# Interface mutations in a nanobody designed against ribosomal protein mS25

The target is the small ribosomal subunit protein mS25 from Pocilloporidae.

Target sequence: MNIHSGKIGRYAVQKTIEHLKRCNVVLDQNVKEMRINIPKPEPRGAERFFYENVPQLKFKNPHVEFSGSQNQSEQAELLIKFSDERQERILLAEKEPSQIMQEVVKNAAATSSSE

Starting nanobody, numbered sequentially along the chain: QVQLVESGGGLVQAGGSLRLSCAASGLAFIIYNMAWFRRAPGKEREFVAAISWIGGGTYYADSVKGRFTISRDHAKNTVSLQMNSLRPEDTAVYYCAALSGSRLTPEALTRGYSYWGQGTRVTVSA

Computed backbone of the complex, before any changes:
């Protein structure tokens, strides 16, 4: 493993797995799809959320289809589609990753029967 | 948008080797399984190889197993296909794909969203 240049191979994979396992967010079984659009110039919080947290959500919630785009004609947003055709939209501009995740939990977390 | 650009195709004699590369842009490299498909003249597109979006899981078509190796380089945002012991029947246009399916089997890979490159031609002469 070369630590000083191009250290992404085996070491990066191990770090990614540990990072992925730290996510406790379980999405409702009714969630079918999450689509994230991050047009350029990327809002810093949305970009960080995409690289750091979307993989965690995908890892924890294999029933959900995740996709990403950089469509310039749409705003920075996370669109959540449910099996009953309902949709929820989370605007991503000027938000930190923790704020974005809080909105994901509010709109889509599996504890819906107690809320 | 996900953009995929293949390179490395060409003409090679049977028994030779080629290495194909696929440069991924945008947001694809983190959350998509990556795969190679090919289309020979007059035939339907067929699965060649896939590699998991996390870790080292790989899948190969029986016709290429043992001869081809798929790999990904996170530092370069590339997926590669090392093709050894090439045969004339490997002649095809090879396509790189980013697939949102959760499993690496060809059936599961194609159930979700997919993004495709333009293809790179490989010709294997007898």
């Amino acid at each position: 493993m070369n630590i000083h240049s191009g250290k992404i191979g085996r070491y990066a994979v191990q770090k990614t797995i540990e990072h992925l396992k730290r996510c406790n967010v379980v999405l409702d079984q009714n969630v079918k799809e999450m689509r994230i659009n991050i047009p350029k110039p990327e809002p810093r919080g949305a970009e960080r959320f995409f690289y750091e947290n979307v993989p965690q959500l995908k890892f924890k919630n294999p029933h959900v289809e995740f996709s990403g785009s950089q469509n310039q004609s749409e705003q920075a947003e996370l669109l959540i589609k449910f099996s009953d055709e309902r949709q929820e939209r989370i605007l991503l501009a000027e938000k930190e990753p923790s704020q974005i995740m809080q909105e994901v939990v509010k709109n889509a977390a599996a504890t819906s029967s107690s809320e | 948008q996900v953009q995929l650009v293949e390179s490395g195709g060409g003409l090679v004699q049977a028994g030779g080797s080629l290495r194909l590369s696929c440069a991924a842009s945008g947001l694809a490299f983190i959350i998509y399984n990556m795969a190679w498909f090919r289309r020979a003249p007059g035939k339907e597109r067929e699965f060649v190889a896939a590699i998991s979006w996390i870790g080292g899981g790989t899948y190969y078509a029986d016709s290429v197993k043992g001869r081809f190796t798929i790999s990904r380089d996170h530092a370069k945002n590339t997926v590669s296909l090392q093709m050894n012991s090439l045969r004339p029947e490997d002649t095809a246009v090879y396509y790189c794909a980013a697939l949102s399916g959760s499993r690496l089997t060809p059936e599961a890979l194609t159930r979700g969203y997919s993004y495709w490159g333009q293809g790179t031609r490989v010709t294997v002469s007898a």

All structures and outcomes described here come from computational predictions of the complex, and none has been measured.

1. The first variant combines L27→V in the nanobody's CDR1 with G55→V in CDR2. L27 rests against target I38, F50, G68 and Q70, while G55 only grazes target V13. The calculation disfavors the pair, and the starting design remains the parent sequence. No reliable binding arrangement emerges. Valine may be too short at position 27 or too restrictive at 55.

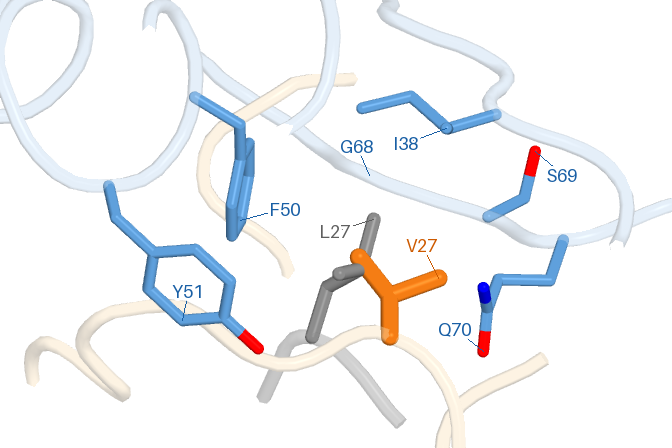
L27→V overlaid on the parent pose near target I38, F50, G68 and Q70, with the old side chain gray, the new one orange and target residues blue. Throughout, dashed lines are the polar contacts of just the one model drawn; some don't hold up in repeat predictions, and the text doesn't count them.

2. A28→L in CDR1 and G56→D in CDR2 replace residues that have no consistent contact with the target. This variant is favored and becomes the parent sequence. The nanobody shifts, L28 settles against target F50, G68 and S69, and the G101 backbone gains a hydrogen bond to target K58, while Y113 leaves target S67. D56 finds no steady partner, so nonpolar packing by leucine is the likelier cause, although neither mutation is tested alone.

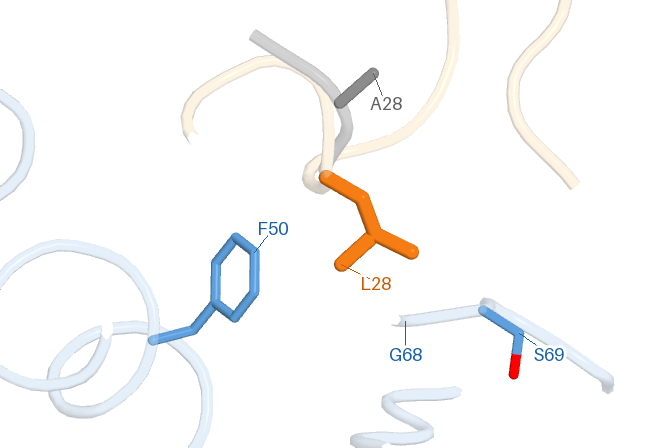
A28→L beside target F50, G68 and S69.

3. I31→G removes a CDR1 side chain lying between the target's helical F50 and K58 and its strand residues F66 and S67. The calculation strongly disfavors it, and the parent is kept. The nanobody can no longer be placed with confidence, plausibly because glycine both empties this space and loosens the loop.

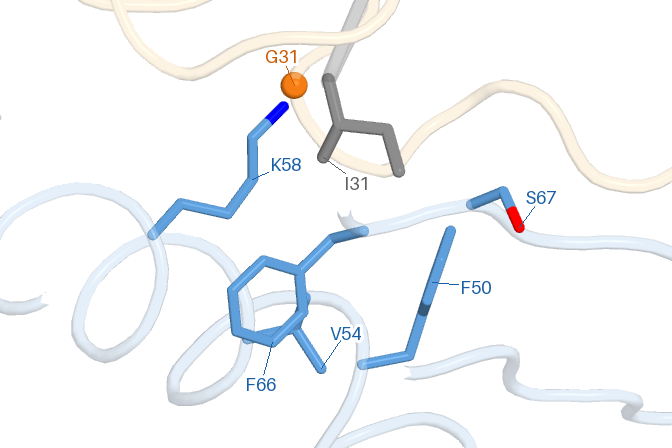
I31→G among target F50, V54, K58, F66 and S67.

4. I31→A shortens the same side chain, while S102→T alters a CDR3 serine that hydrogen-bonds to the backbone of target P62. Together they are strongly disfavored and are dropped. The modelled complex is uncertain. Alanine probably replaces too little of the isoleucine, though threonine may carry its own cost.

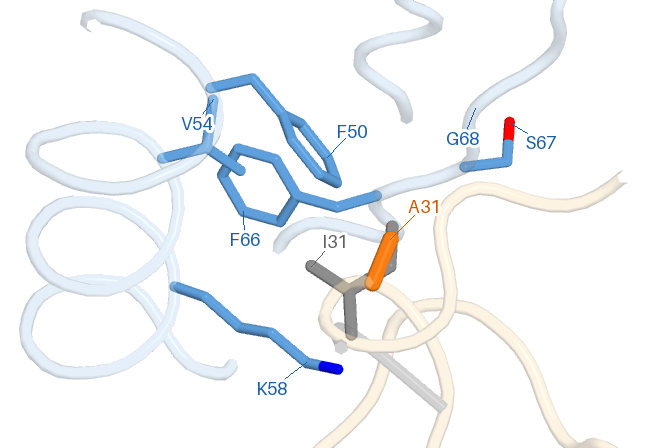
I31→A with target F50, V54, K58 and F66 to G68.

5. Y113→S exchanges a CDR3 tyrosine, which has no lasting target contact in the parent, for a small polar residue. The calculation favors the change, and it is carried forward. In a shifted pose, S113 hydrogen-bonds to target E65 through both backbone and side chain, while the bond from G101 to target K58 is lost. A short hydroxyl side chain seems well suited to this carboxylate.

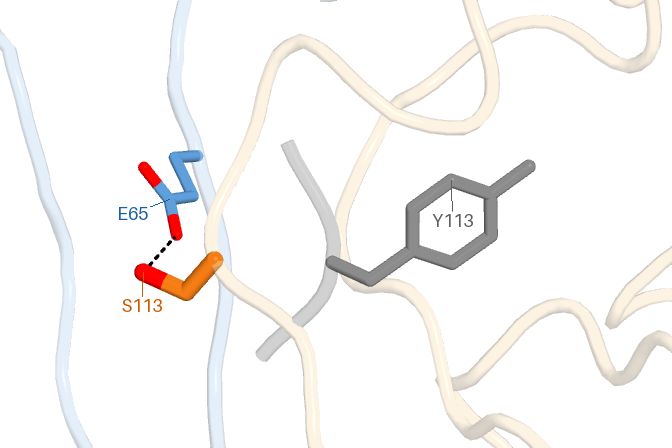
Y113→S near target E65, with the earlier nanobody overlaid on the new pose.

6. I31→D places an acid where isoleucine meets target F50, F66 and S67, and S113→R replaces the serine bonded to target E65. The variant is strongly disfavored, leaving the parent unchanged. Its placement is too doubtful to assign contacts. Burying a charge beside aromatic rings is a likely penalty, but the effect of arginine cannot be separated from it.

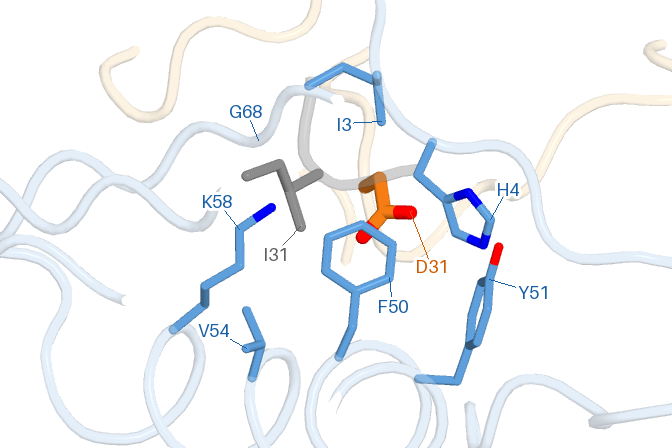
I31→D with target residues including F50, Y51, V54 and K58.

7. S113→W alone substitutes a bulky ring for the serine that bonds to target E65. It is disfavored by the calculation, so serine stays. The nanobody moves and recovers the bond from G101 to target K58, but W113 makes no persistent contact. Losing serine's bonds to E65 may outweigh that recovery.

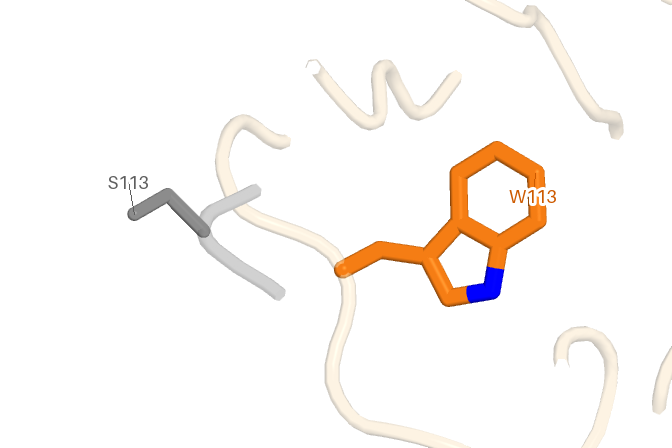
S113→W with the earlier nanobody overlaid on the new pose and no target residue close enough to draw.

8. L27→N changes a leucine that now only brushes target G68 and S69. It accompanies S100→W in CDR3, where serine lies against target E65 and hydrogen-bonds to it. The calculation strongly disfavors the combination, and neither mutation is retained. No dependable complex is predicted. Tryptophan would remove the hydroxyl and could crowd the target strand, while asparagine may also unsettle CDR1.

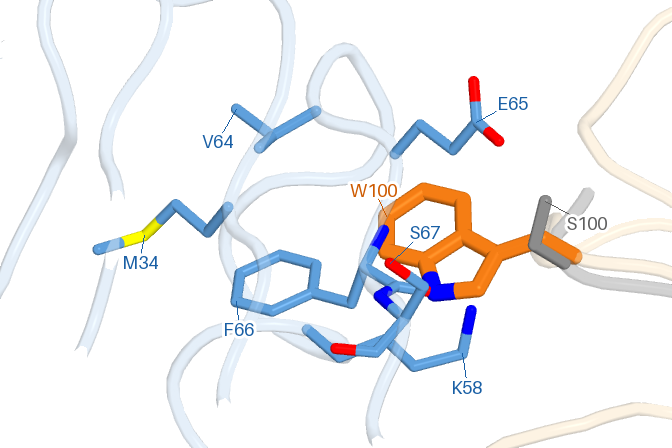
S100→W overlaid on the parent pose near target M34, K58 and V64 to S67.

9. Y32→H in CDR1 is paired with G101→E in CDR3. Y32 leans on target S67 and hydrogen-bonds to the backbone of target G68, whereas G101 has no steady contact in this parent. The pair is disfavored and set aside. H32 only skims target F66 and S67, and E101 finds no partner. As the pose changes, L27 reaches target F50 and Q70, L28 leaves Q70, and the I31 backbone bonds to target K58. Histidine may be too short to reproduce tyrosine's bond.

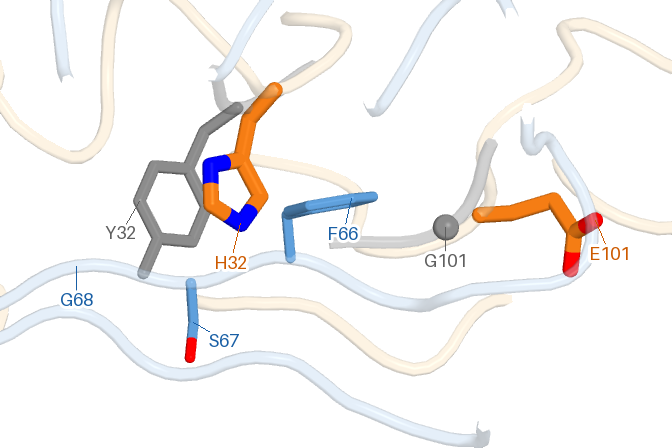
Y32→H and G101→E with target F66, S67 and G68.

10. L28→T and S100→H are introduced together. L28 now contacts target I38, F50, G68, S69 and Q70 and shares a backbone hydrogen bond with G68, while S100 engages target E65. This variant is strongly disfavored, and the parent stands. The prediction settles on no trustworthy arrangement. Smaller, more polar threonine would probably cover I38 and F50 poorly, although histidine may share the blame.

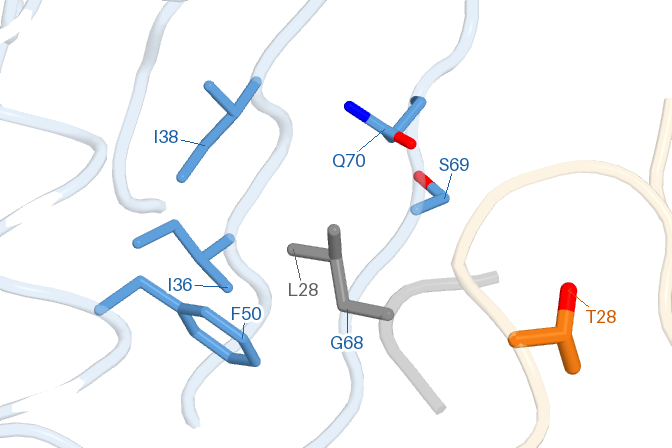
L28→T overlaid on the parent pose near target I36, I38, F50 and G68 to Q70.

11. I31→T keeps a branched side chain at the position facing target F50, F66 and S67. The calculation strongly disfavors it, and isoleucine is retained. Again the binding geometry is unresolved. Branching alone appears insufficient, which suggests that the site needs isoleucine's nonpolar bulk.

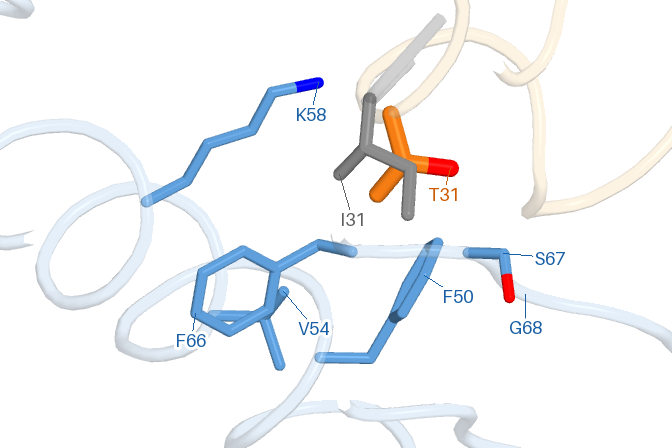
I31→T beside target F50, V54, K58 and F66 to G68.

12. L99→G removes a CDR3 side chain with no regular target contact, and S113→Y restores tyrosine in place of the serine bonded to target E65. Favored by the calculation, this variant becomes the parent sequence. Neither new residue steadily touches the target, but the G101 backbone regains its bond to target K58. The sequence differs from variant 2 only by L99→G and ranks above it, so glycine appears helpful alongside Y113. The contacts do not explain why, although greater loop freedom is possible.

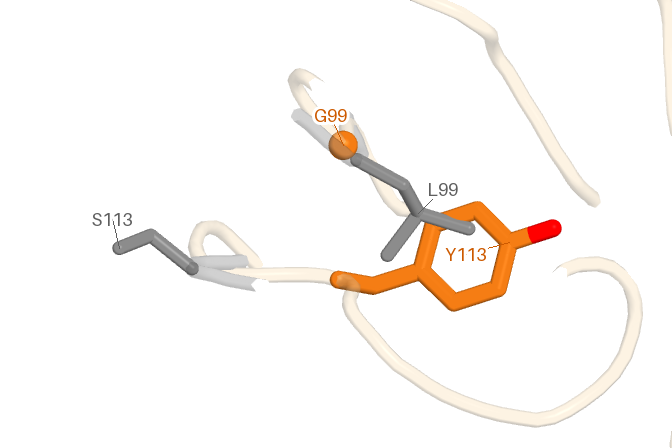
L99→G and S113→Y with the earlier nanobody overlaid on the new pose and no target residue within drawing range.

13. S102→E lengthens and charges a residue that sits against target P62 and hydrogen-bonds to its backbone. The mutation is strongly disfavored and is not kept. E102 has no stable contact, and the nanobody shifts. L27 gains target I38, F50 and Y51, but L28 loses I38, and the backbone bonds from G26 and L28 to target Q70 and G68 disappear. Glutamate cannot donate a hydrogen bond as serine does, which may start this rearrangement.

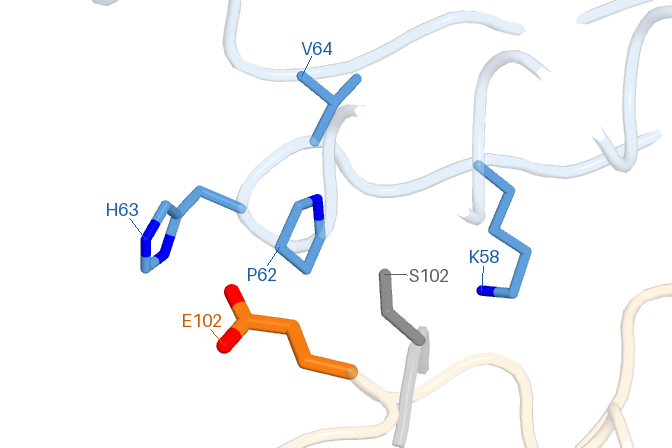
S102→E near target K58, P62, H63 and V64.

14. I54→T alters a CDR2 residue nestled against target L20 and F59, while S100→H replaces the serine bonded to target E65 and, through its backbone, to target K58. The calculation strongly disfavors the pair, so the parent is unchanged. T54 merely grazes target V13. H100 keeps the backbone bond and lies against target E65 and S67, but forms no hydrogen bond to E65. I31 also loses contact with target K58, and S102 its bond to target P62. Lost packing and lost polar bonds could both contribute.

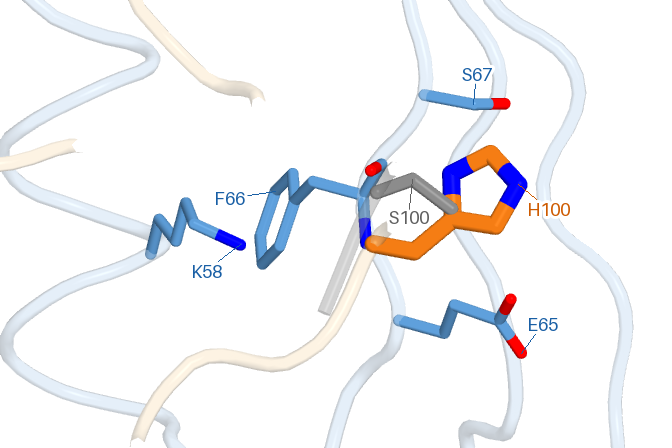
S100→H with target K58, E65, F66 and S67.

15. I30→L reshapes a CDR1 side chain touching target F50 and Y51, and D56→G removes an aspartate in marginal contact with target V13. These mutations are strongly disfavored and discarded. L30 keeps both partners and adds target P55, while G56 makes no steady contact. The pose moves, bringing L27 onto target I38, F50 and Q70, but separating L28 from I38 and breaking the backbone bonds of G26 and L28. Disturbed backbone pairing may explain the result, though neither mutation is isolated.

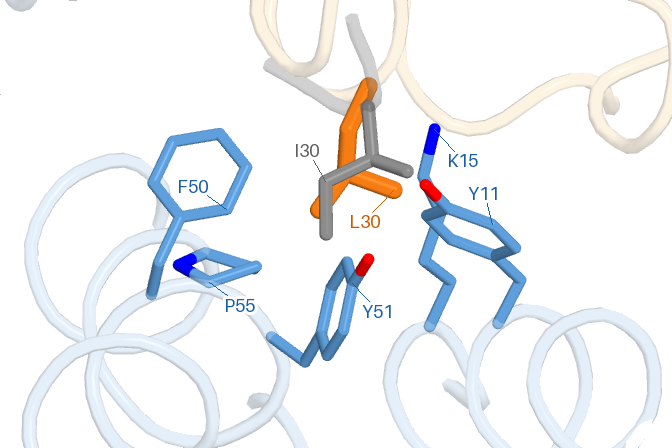
I30→L with target Y11, K15, F50, Y51 and P55.

16. W53→E and I54→M change neighboring CDR2 residues. W53 covers target P55, K58 and F59, and I54 meets target L20 and F59. The calculation strongly disfavors this variant, and the parent is retained. No convincing complex results. Glutamate is probably a poor substitute for a broad ring on this largely nonpolar helical surface, and methionine's own effect is unknown.

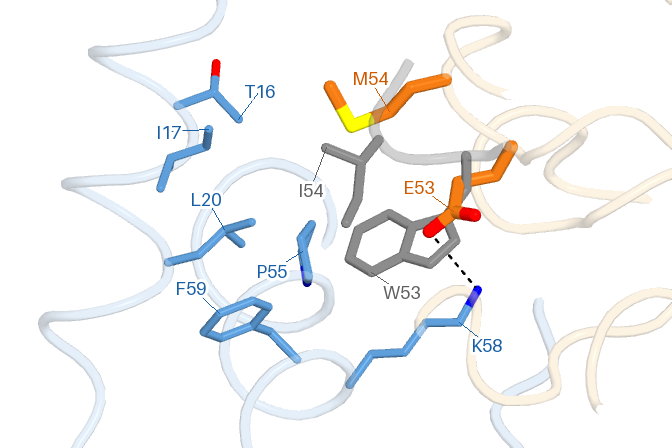
W53→E and I54→M near target T16, I17, L20, P55, K58 and F59.

The best design overall is variant 12, which carries A28→L, G56→D and L99→G. It is strongly favored over the starting nanobody, and its interface is predicted with confidence.

Final sequence: QVQLVESGGGLVQAGGSLRLSCAASGLLFIIYNMAWFRRAPGKEREFVAAISWIGDGTYYADSVKGRFTISRDHAKNTVSLQMNSLRPEDTAVYYCAAGSGSRLTPEALTRGYSYWGQGTRVTVSA

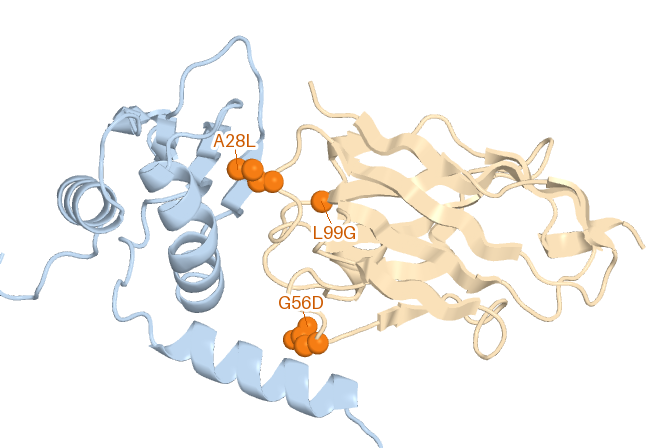
The final complex, with the target pale blue, the nanobody pale orange and the side chains that differ from the start as orange spheres.

Against mS25, the predictions favor a binder that covers the nonpolar helical surface while hydrogen-bonding along the adjacent strand and loops. In CDR1, this means leucine at 28 against target I38 and F50, isoleucine at 30 against F50 and Y51, and isoleucine at 31 between F50 and F66. Y32 and the backbones of G26 and L28 supply bonds to target G68 and Q70. In CDR2, the large hydrophobic W53 and I54 cover target L20, P55 and F59. In CDR3, small residues are preferred: serines at 100 and 102 bond to target E65 and P62, the backbones of S100 and G101 bond to target K58, and glycine at 99 appears to help indirectly.

The predictions argue most directly against a small or polar residue at nanobody position 31, glutamate at 102, and tryptophan in place of serine at 113. Paired mutations also suggest avoiding bulky rings at 100, polar replacements at 28, 53 and 54, and changes that gain side-chain contacts at the expense of CDR1's backbone pairing.